The starting design was a 122-residue nanobody (VHH) that sat against a mostly helical surface of its target, a RelE/StbE family mRNA interferase toxin from a Candidatus Bathyarchaeota archaeon.

Target sequence: MWRIIITTTFKQRYKQLNGTLIERVDEATRTLTEAENPLRLGEPKKGRLRGAYGYPISRACRILYTLDWDEQTIHLLRVCAHKQVYR

Starting nanobody: QVQLVESGGGSVQPGGSLRLSCVVSGYTDSPKFVGWFRQVPGKGLEWVSGIVTLLNITYYADSVKGRFTISQDNAKNTVYLQMNSLKPEDTAMYYCAALKKAPKKSPDYDYWGKGTQVTVSS

The two are predicted to dock like this:
């Protein structure tokens, strides 16, 4: 139903995800594309991100997205901006 | 049953181009990831490229980056591999393969095509 456009940032972060998070992101993306109003599935952002929504993937990982109603398109802006324990 | 049919192979001179197609047919869910593998007789399968079909996220082996482009036409259930600047070392049997789960480069994919031959020689 909805078309998907991703940003370069989303693509780069997606490629760094482990398999479990990738599966959750793929399922979440499908859920968003099949919804009549994907904004009802996310939490609205404030401040500089106003107009964007966050769809939960895990406790510390979200998909940041916006909608273009005229083009019936979901823009996936970012996924999982937090750091796990790395060295 | 999901079936994969490759086409577009052939013979070409070094520096030439070919476009491979992989038509995915079946009456179940579309695969989440489609990959291309290649094999030289007597050697193992080498992963070449892959695409996350819903997100249109593309992956390439280092040996083909900048020369090969994977793409798709979801209306035709078809994945393409545009191969430019072909080299003799690209000569192989090319297979498309499909996964219903997350992307991977190992060859344990759920569905496989029968392959299409690509030959690059002067």
């Amino acid at each position: 139903m909805w078309r998907i456009i991703i940003t370069t940032t989303f693509k780069q972060r997606y490629k760094q995800l482990n398999g479990t998070l990738i599966e959750r992101v793929d399922e979440a993306t499908r859920t968003l594309t099949e919804a009549e109003n994907p904004l009802r599935l996310g939490e609205p952002k404030k401040g500089r991100l106003r107009g964007a929504y966050g769809y939960p993937i895990s406790r510390a990982c979200r998909i940041l997205y916006t909608l273009d109603w005229d083009e019936q398109t979901i823009h996936l802006l970012r996924v999982c901006a937090h750091k796990q324990v790395y060295r | 049953q999901v079936q994969l049919v490759e086409s577009g192979g052939g013979s070409v001179q070094p520096g030439g181009s070919l476009r491979l197609s992989c038509v995915v047919s079946g009456y179940t869910d579309s695969p989440k990831f489609v990959g291309w593998f290649r094999q030289v007789p007597g050697k193992g399968l080498e992963w070449v490229s892959g695409i996350v079909t819903l997100l249109n996220i593309t992956y390439y082996a280092d040996s083909v980056k900048g020369r090969f482009t994977i793409s798709q036409d979801n209306a035709k259930n078809t994945v393409y591999l545009q191969m430019n600047s072909l080299k003799p070392e690209d000569t192989a049997m090319y297979y498309c393969a499909a996964l219903k789960k997350a992307p991977k480069k190992s060859p344990d994919y759920d569905y496989w095509g029968k392959g299409t031959q690509v030959t690059v020689s002067s």

Residues are numbered sequentially along each chain, not by an antibody scheme. CDR2 supplied most of the interface: binder Val52, Leu55 and Ile57 gathered around target Tyr14, Leu54 lay against target Thr29 and Arg30, and Thr58 and Tyr59 met target Lys15. From CDR3, Ala102 and Pro103 rested on target Ile22. All complexes described here were modeled, and every binding outcome is a prediction drawn from them, not a measurement.

Each variant was compared with its parent, the best design so far. The first had glycine in place of Thr58 and arginine in place of Tyr59, and was expected to be a much weaker binder. The parent held target Lys15 through a backbone hydrogen bond from Thr58 and packing from Tyr59, whereas the variant could not be placed reliably. Glycine may have loosened the backbone, or arginine may have repelled the lysine.

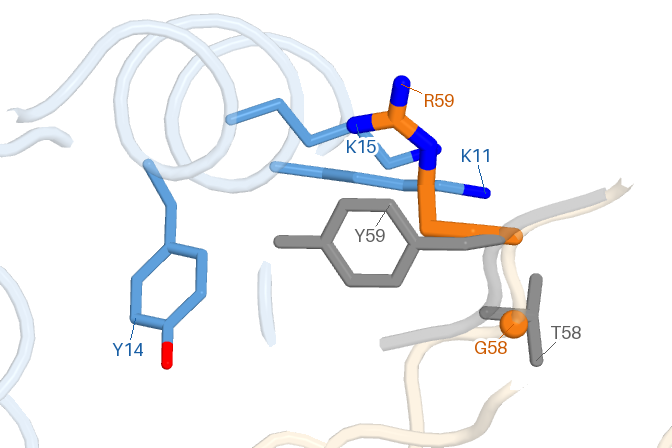
Gly58 and Arg59 are overlaid on the parent's pose near target Tyr14 and Lys15, with old side chains gray, new ones orange and target residues blue. Each close-up shows one of several predicted models, with close polar atoms joined by dashes; some don't hold up in repeat predictions, and the text doesn't count them.

Phenylalanine in place of Ile57, with histidine in place of Tyr59, was predicted to be severely damaging. Ile57 had fitted among target Ile6, Tyr14 and Lys15, where a rigid ring might not fit, but no dependable pose emerged to show this.

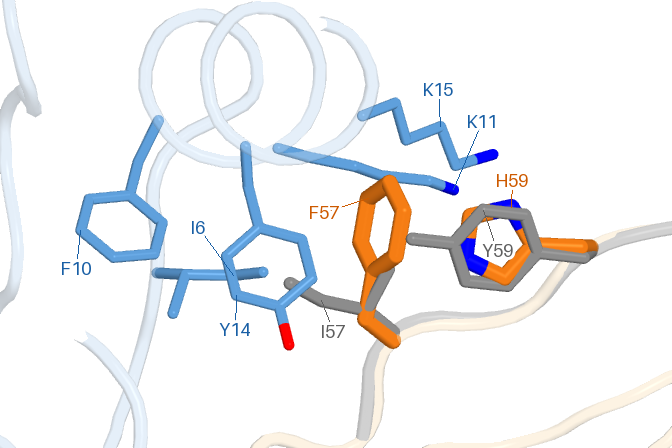
Phe57 and His59 are overlaid on the parent's pose near target Ile6, Tyr14 and Lys15.

With aspartate in place of Leu54 and arginine in place of Thr58, much weaker binding was expected, and the binding mode became uncertain. Aspartate offers little nonpolar surface to replace leucine's packing against target Thr29 and Arg30, and arginine could have brought positive charge close to target Lys15.

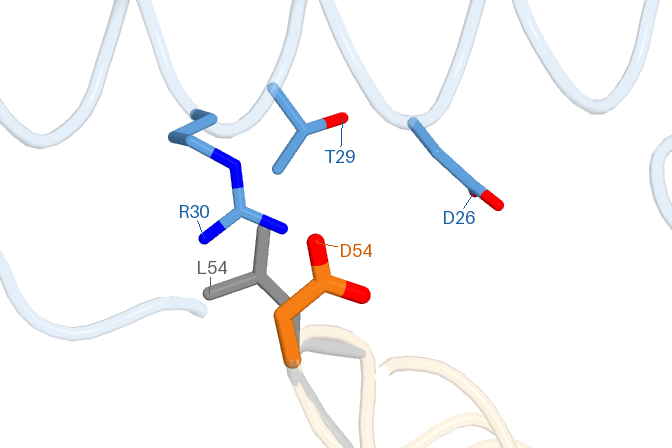
Asp54 is overlaid on the parent's pose beside target Asp26, Thr29 and Arg30.

Tryptophan in place of Leu55 and tyrosine in place of Pro103 were together predicted to be highly damaging. The leucine had touched target Tyr14 and Thr29, and the proline target Ile22. No convincing complex formed, perhaps because tryptophan was too bulky or CDR3 needed proline's rigidity.

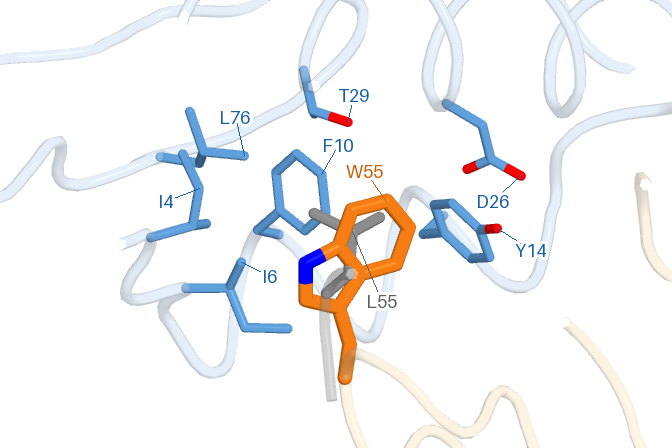
Tryptophan in place of Leu55 is shown among target Ile6, Phe10, Tyr14 and Thr29.

A variant with proline in place of Val52, isoleucine in place of Leu55 and leucine in place of Ile57 was expected to bind far more weakly. All three original residues had contacted target Tyr14, and their replacements could not be located with confidence. Since all remained nonpolar, side-chain shape or proline's backbone constraint was a plausible cause.

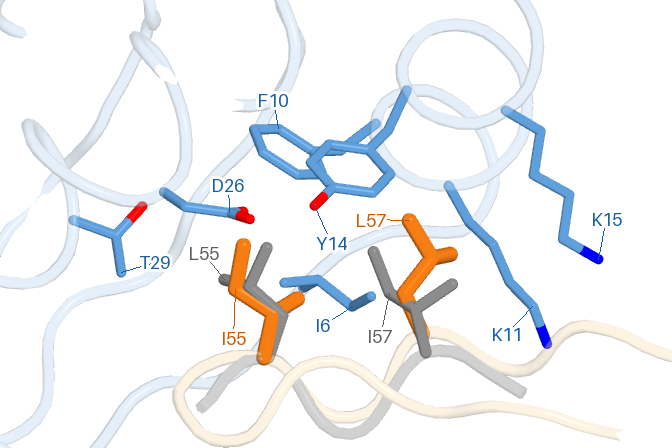
The substituted Ile55 and Leu57 are shown with target Ile6, Tyr14, Lys15 and Thr29.

Leucine in place of Tyr59, paired with alanine in place of Pro103, was predicted to be very damaging. Rings that had rested on target Lys15 and Ile22 were removed together, and without a trustworthy pose their contributions could not be separated.

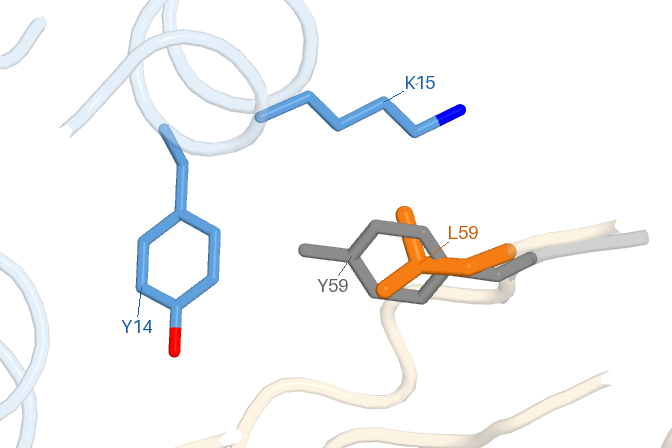
Leucine in place of Tyr59 is shown beside target Tyr14 and Lys15.

Next came leucine in place of Ile57 and lysine in place of Tyr59, giving a much weaker expected binder with no settled orientation. Both parent residues had packed against target Lys15, so altered packing or repulsion between lysines could have been responsible.

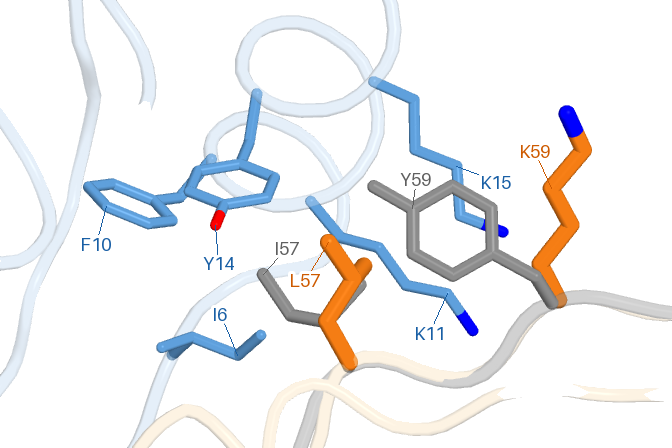
Leu57 and Lys59 are overlaid on the parent's pose near target Lys11, Tyr14 and Lys15.

Leucine in place of Val52, phenylalanine in place of Leu54 and tyrosine in place of Ile57 were predicted to be strongly damaging as a set. Enlarging three residues may have crowded the contact around target Tyr14 and Thr29, although the model was too uncertain to tell.

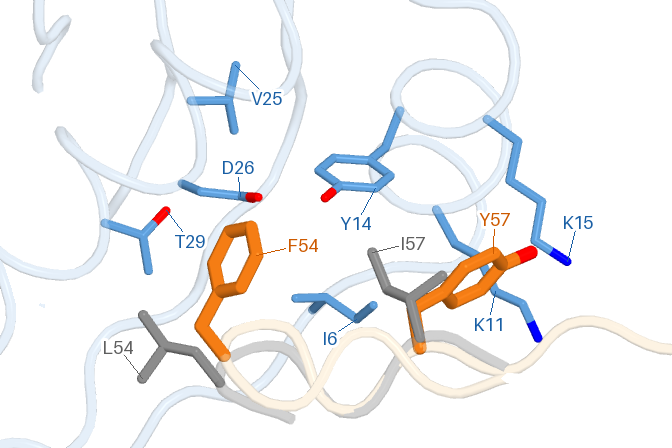
Phe54 and Tyr57 are overlaid on the parent's pose near target Ile6, Tyr14 and Thr29.

Tyrosine in place of Leu55, with isoleucine in place of Leu99, was predicted to be advantageous. Tyr55 kept leucine's contacts with target Tyr14 and Thr29, reached Ile6, Phe10, Asp26 and Leu76, and hydrogen-bonded to Asp26 and Thr29. A ring tipped with a hydroxyl seemed well matched to this nonpolar pocket with polar partners. Nearby, binder Leu54 exchanged target Arg30 for Asp26, and binder Ile57 gained target Lys11. Position 99 made no steady contact before or after, so tyrosine was the likelier contributor, though it was not tested alone. Both substitutions were carried forward.

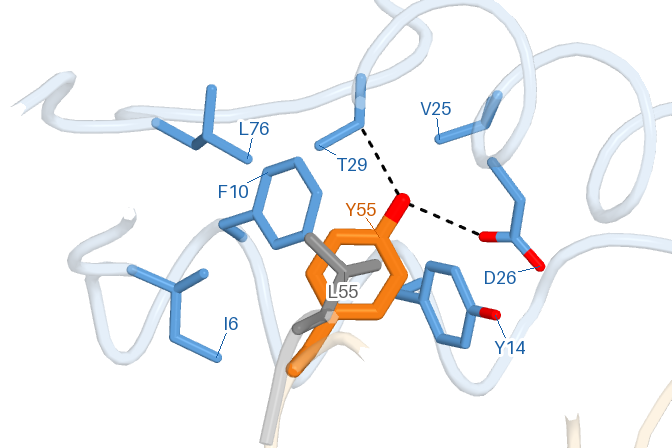
Tyrosine in place of Leu55 is shown among target Ile6, Phe10, Tyr14, Asp26, Thr29 and Leu76.

Arginine in place of Lys32 and glutamate in place of Thr58 were expected to give a stronger binder. In CDR1, Lys32 had only grazed target Glu23, Asp26 and Arg30. Arg32 formed a salt bridge with Asp26, an attraction that may have outweighed its closeness to the positive Arg30. Glu58 preserved the backbone hydrogen bond to target Lys15. This variant became the parent.

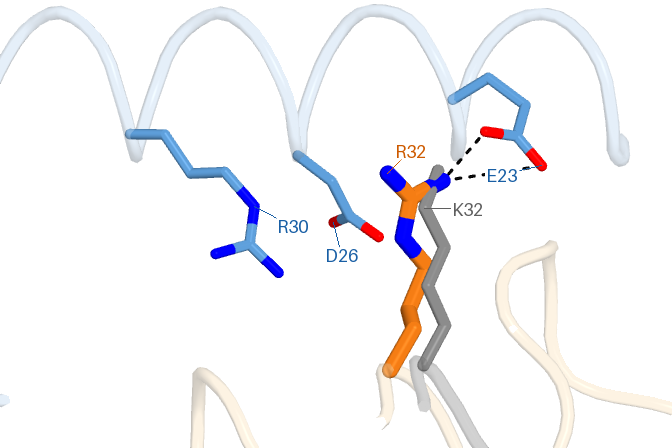
Arginine in place of Lys32 is shown with target Glu23, Asp26 and Arg30.

The combination of glutamine in place of Tyr55, tyrosine in place of Glu58 and arginine in place of Tyr59 was predicted to be severely damaging, and it yielded no reliable pose. Glutamine can form hydrogen bonds but probably could not fill the pocket as the ring had. The other substitutions made the binder more positive beside target Lys15.

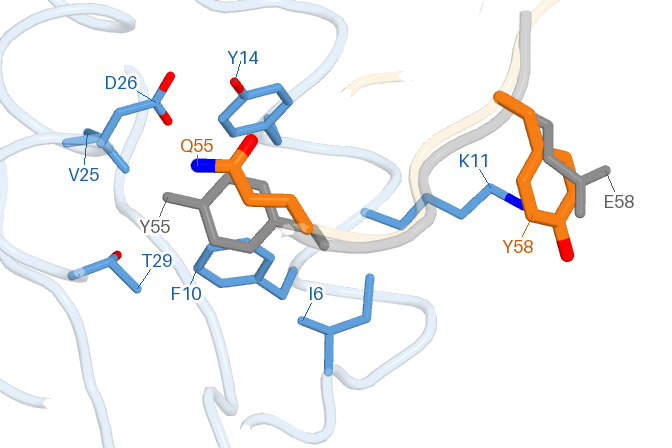
Gln55 and Tyr58 are overlaid on the parent's pose near target Lys11, Tyr14 and Asp26.

With alanine in place of Asp29, glycine in place of Asn56 and phenylalanine in place of Lys105, the nanobody was expected to bind more strongly. None of these positions touched the target consistently in either design. Binder Leu54 regained target Arg30, but the contacts offered no clear explanation. All three substitutions were kept.

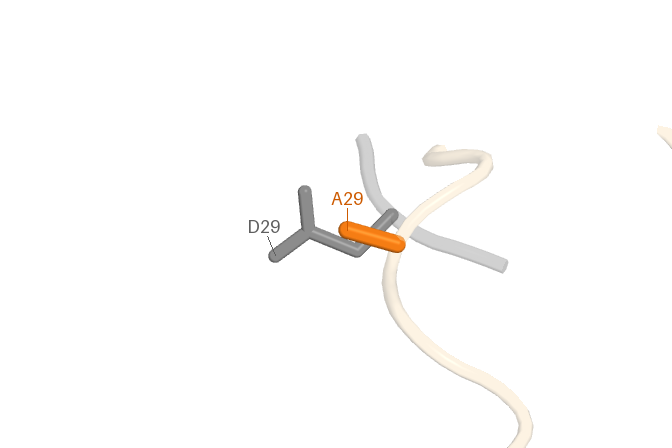
Alanine in place of Asp29 is shown, with no target residue near enough to draw.

Alanine in place of Val52, with tyrosine in place of Ala102, was predicted to be damaging. The shortened residue 52 scarcely reached target Tyr14. Tyr102 lay against target Gly19, Ile22 and Glu23 but lacked the backbone hydrogen bond to Glu23 that Ala102 made in the parent. Binder Arg32 also lost a salt bridge it had by then formed with Glu23. The added packing apparently did not repay these losses.

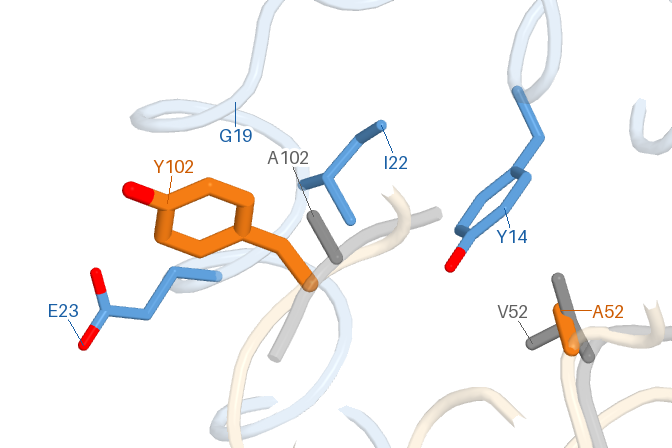
The substituted Ala52 and Tyr102 are shown with target Tyr14, Gly19, Ile22 and Glu23.

For methionine in place of Leu54 and isoleucine in place of Tyr55, the prediction was a far weaker binder. Met54 retained target Thr29 and Arg30 but lost Ile4 and Asp26. Ile55 reached only target Tyr14 and Thr29, without hydrogen bonds, which suggested that the pocket was left underfilled.

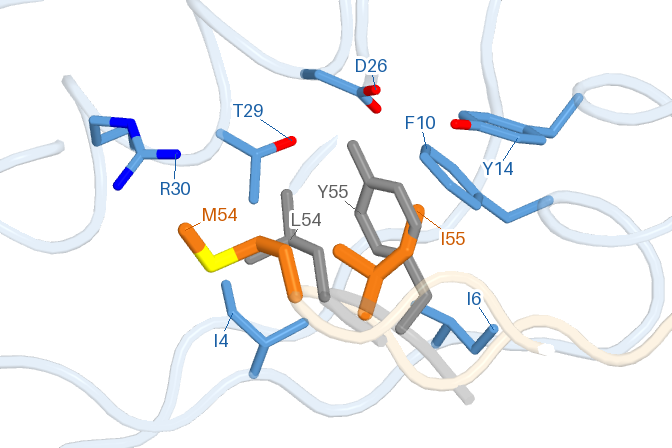
The substituted Met54 and Ile55 are shown with target Ile4, Tyr14, Asp26, Thr29 and Arg30.

Asparagine in place of Lys100 and glycine in place of Ala102 were predicted to be advantageous. The contacts did not explain why: position 100 still had no steady partner, Gly102 only brushed target Ile22 and Glu23 where alanine had packed and hydrogen-bonded, and binder Leu54 lost target Arg30. CDR3 may have adopted a more comfortable conformation. The pair passed into the new parent.

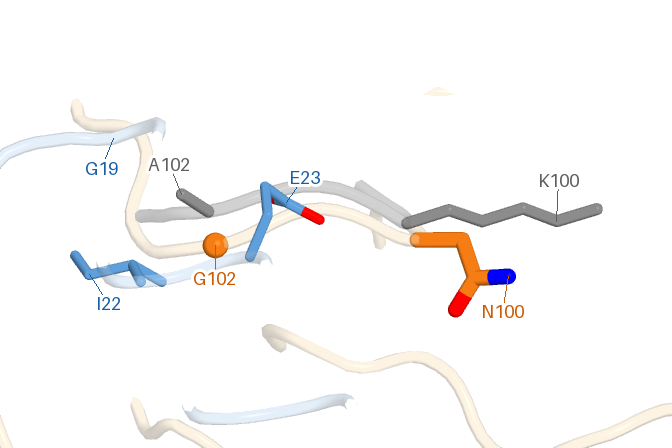
The substituted Asn100 and Gly102 are shown with target Gly19, Ile22 and Glu23.

Glycine in place of Ser30, with aspartate in place of Glu58, was predicted to be tolerated, with little change. Position 30 made no lasting contact either way. Asp58 reproduced the parent's salt bridge with target Lys11 and backbone hydrogen bond to Lys15, suggesting that either acid could serve. The parent was retained.

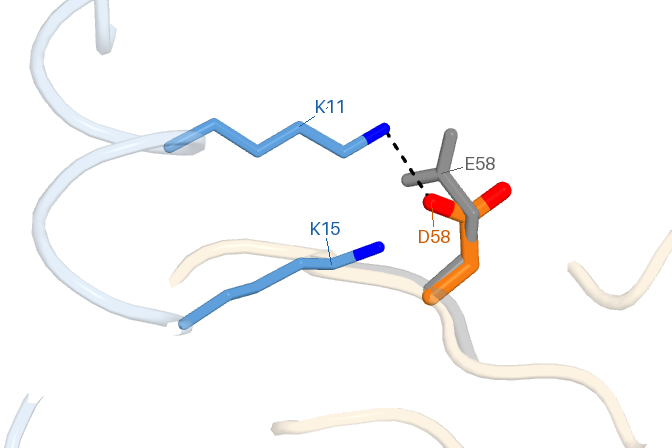
Aspartate in place of Glu58 is shown beside target Lys11 and Lys15.

The best design therefore carried Ala29, Arg32, Tyr55, Gly56, Glu58, Ile99, Asn100, Gly102 and Phe105. It was expected to be a far stronger binder than the starting nanobody, and its interface was modeled with confidence.

Final nanobody: QVQLVESGGGSVQPGGSLRLSCVVSGYTASPRFVGWFRQVPGKGLEWVSGIVTLYGIEYYADSVKGRFTISQDNAKNTVYLQMNSLKPEDTAMYYCAAINKGPKFSPDYDYWGKGTQVTVSS

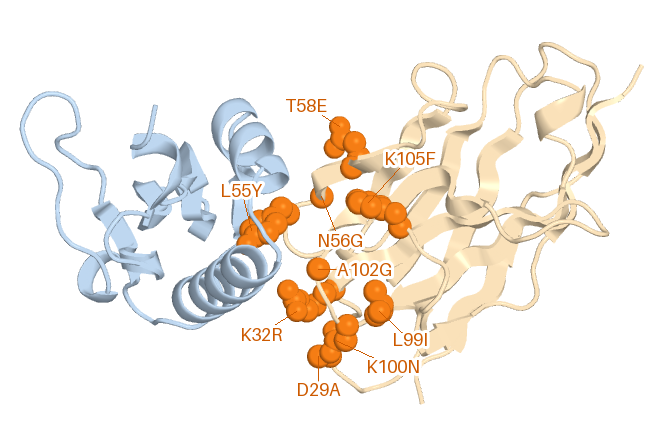
The whole final complex is shown with the target pale blue, the binder pale orange and side chains that differ from the start as orange spheres.

Against this target, the predictions favored an interface centered on CDR2, with tyrosine at binder position 55 filling the pocket around target Phe10 and Tyr14 and hydrogen-bonding to Asp26 and Thr29. Around it, they favored the medium-sized aliphatic residues Val52, Leu54 and Ile57, with Tyr59 against target Lys15 and Pro103 against target Ile22. Complementary charges completed the site: arginine at binder position 32 for target Glu23 and Asp26, and an acid at 58 for target Lys11. Small residues were favored at binder position 102.

The predictions argued against adding positive charge near the target's lysines, resizing or reshaping the aliphatic cluster, and replacing binder Tyr55, Tyr59 or Pro103. Because every variant combined substitutions, these preferences for individual positions remain inferences.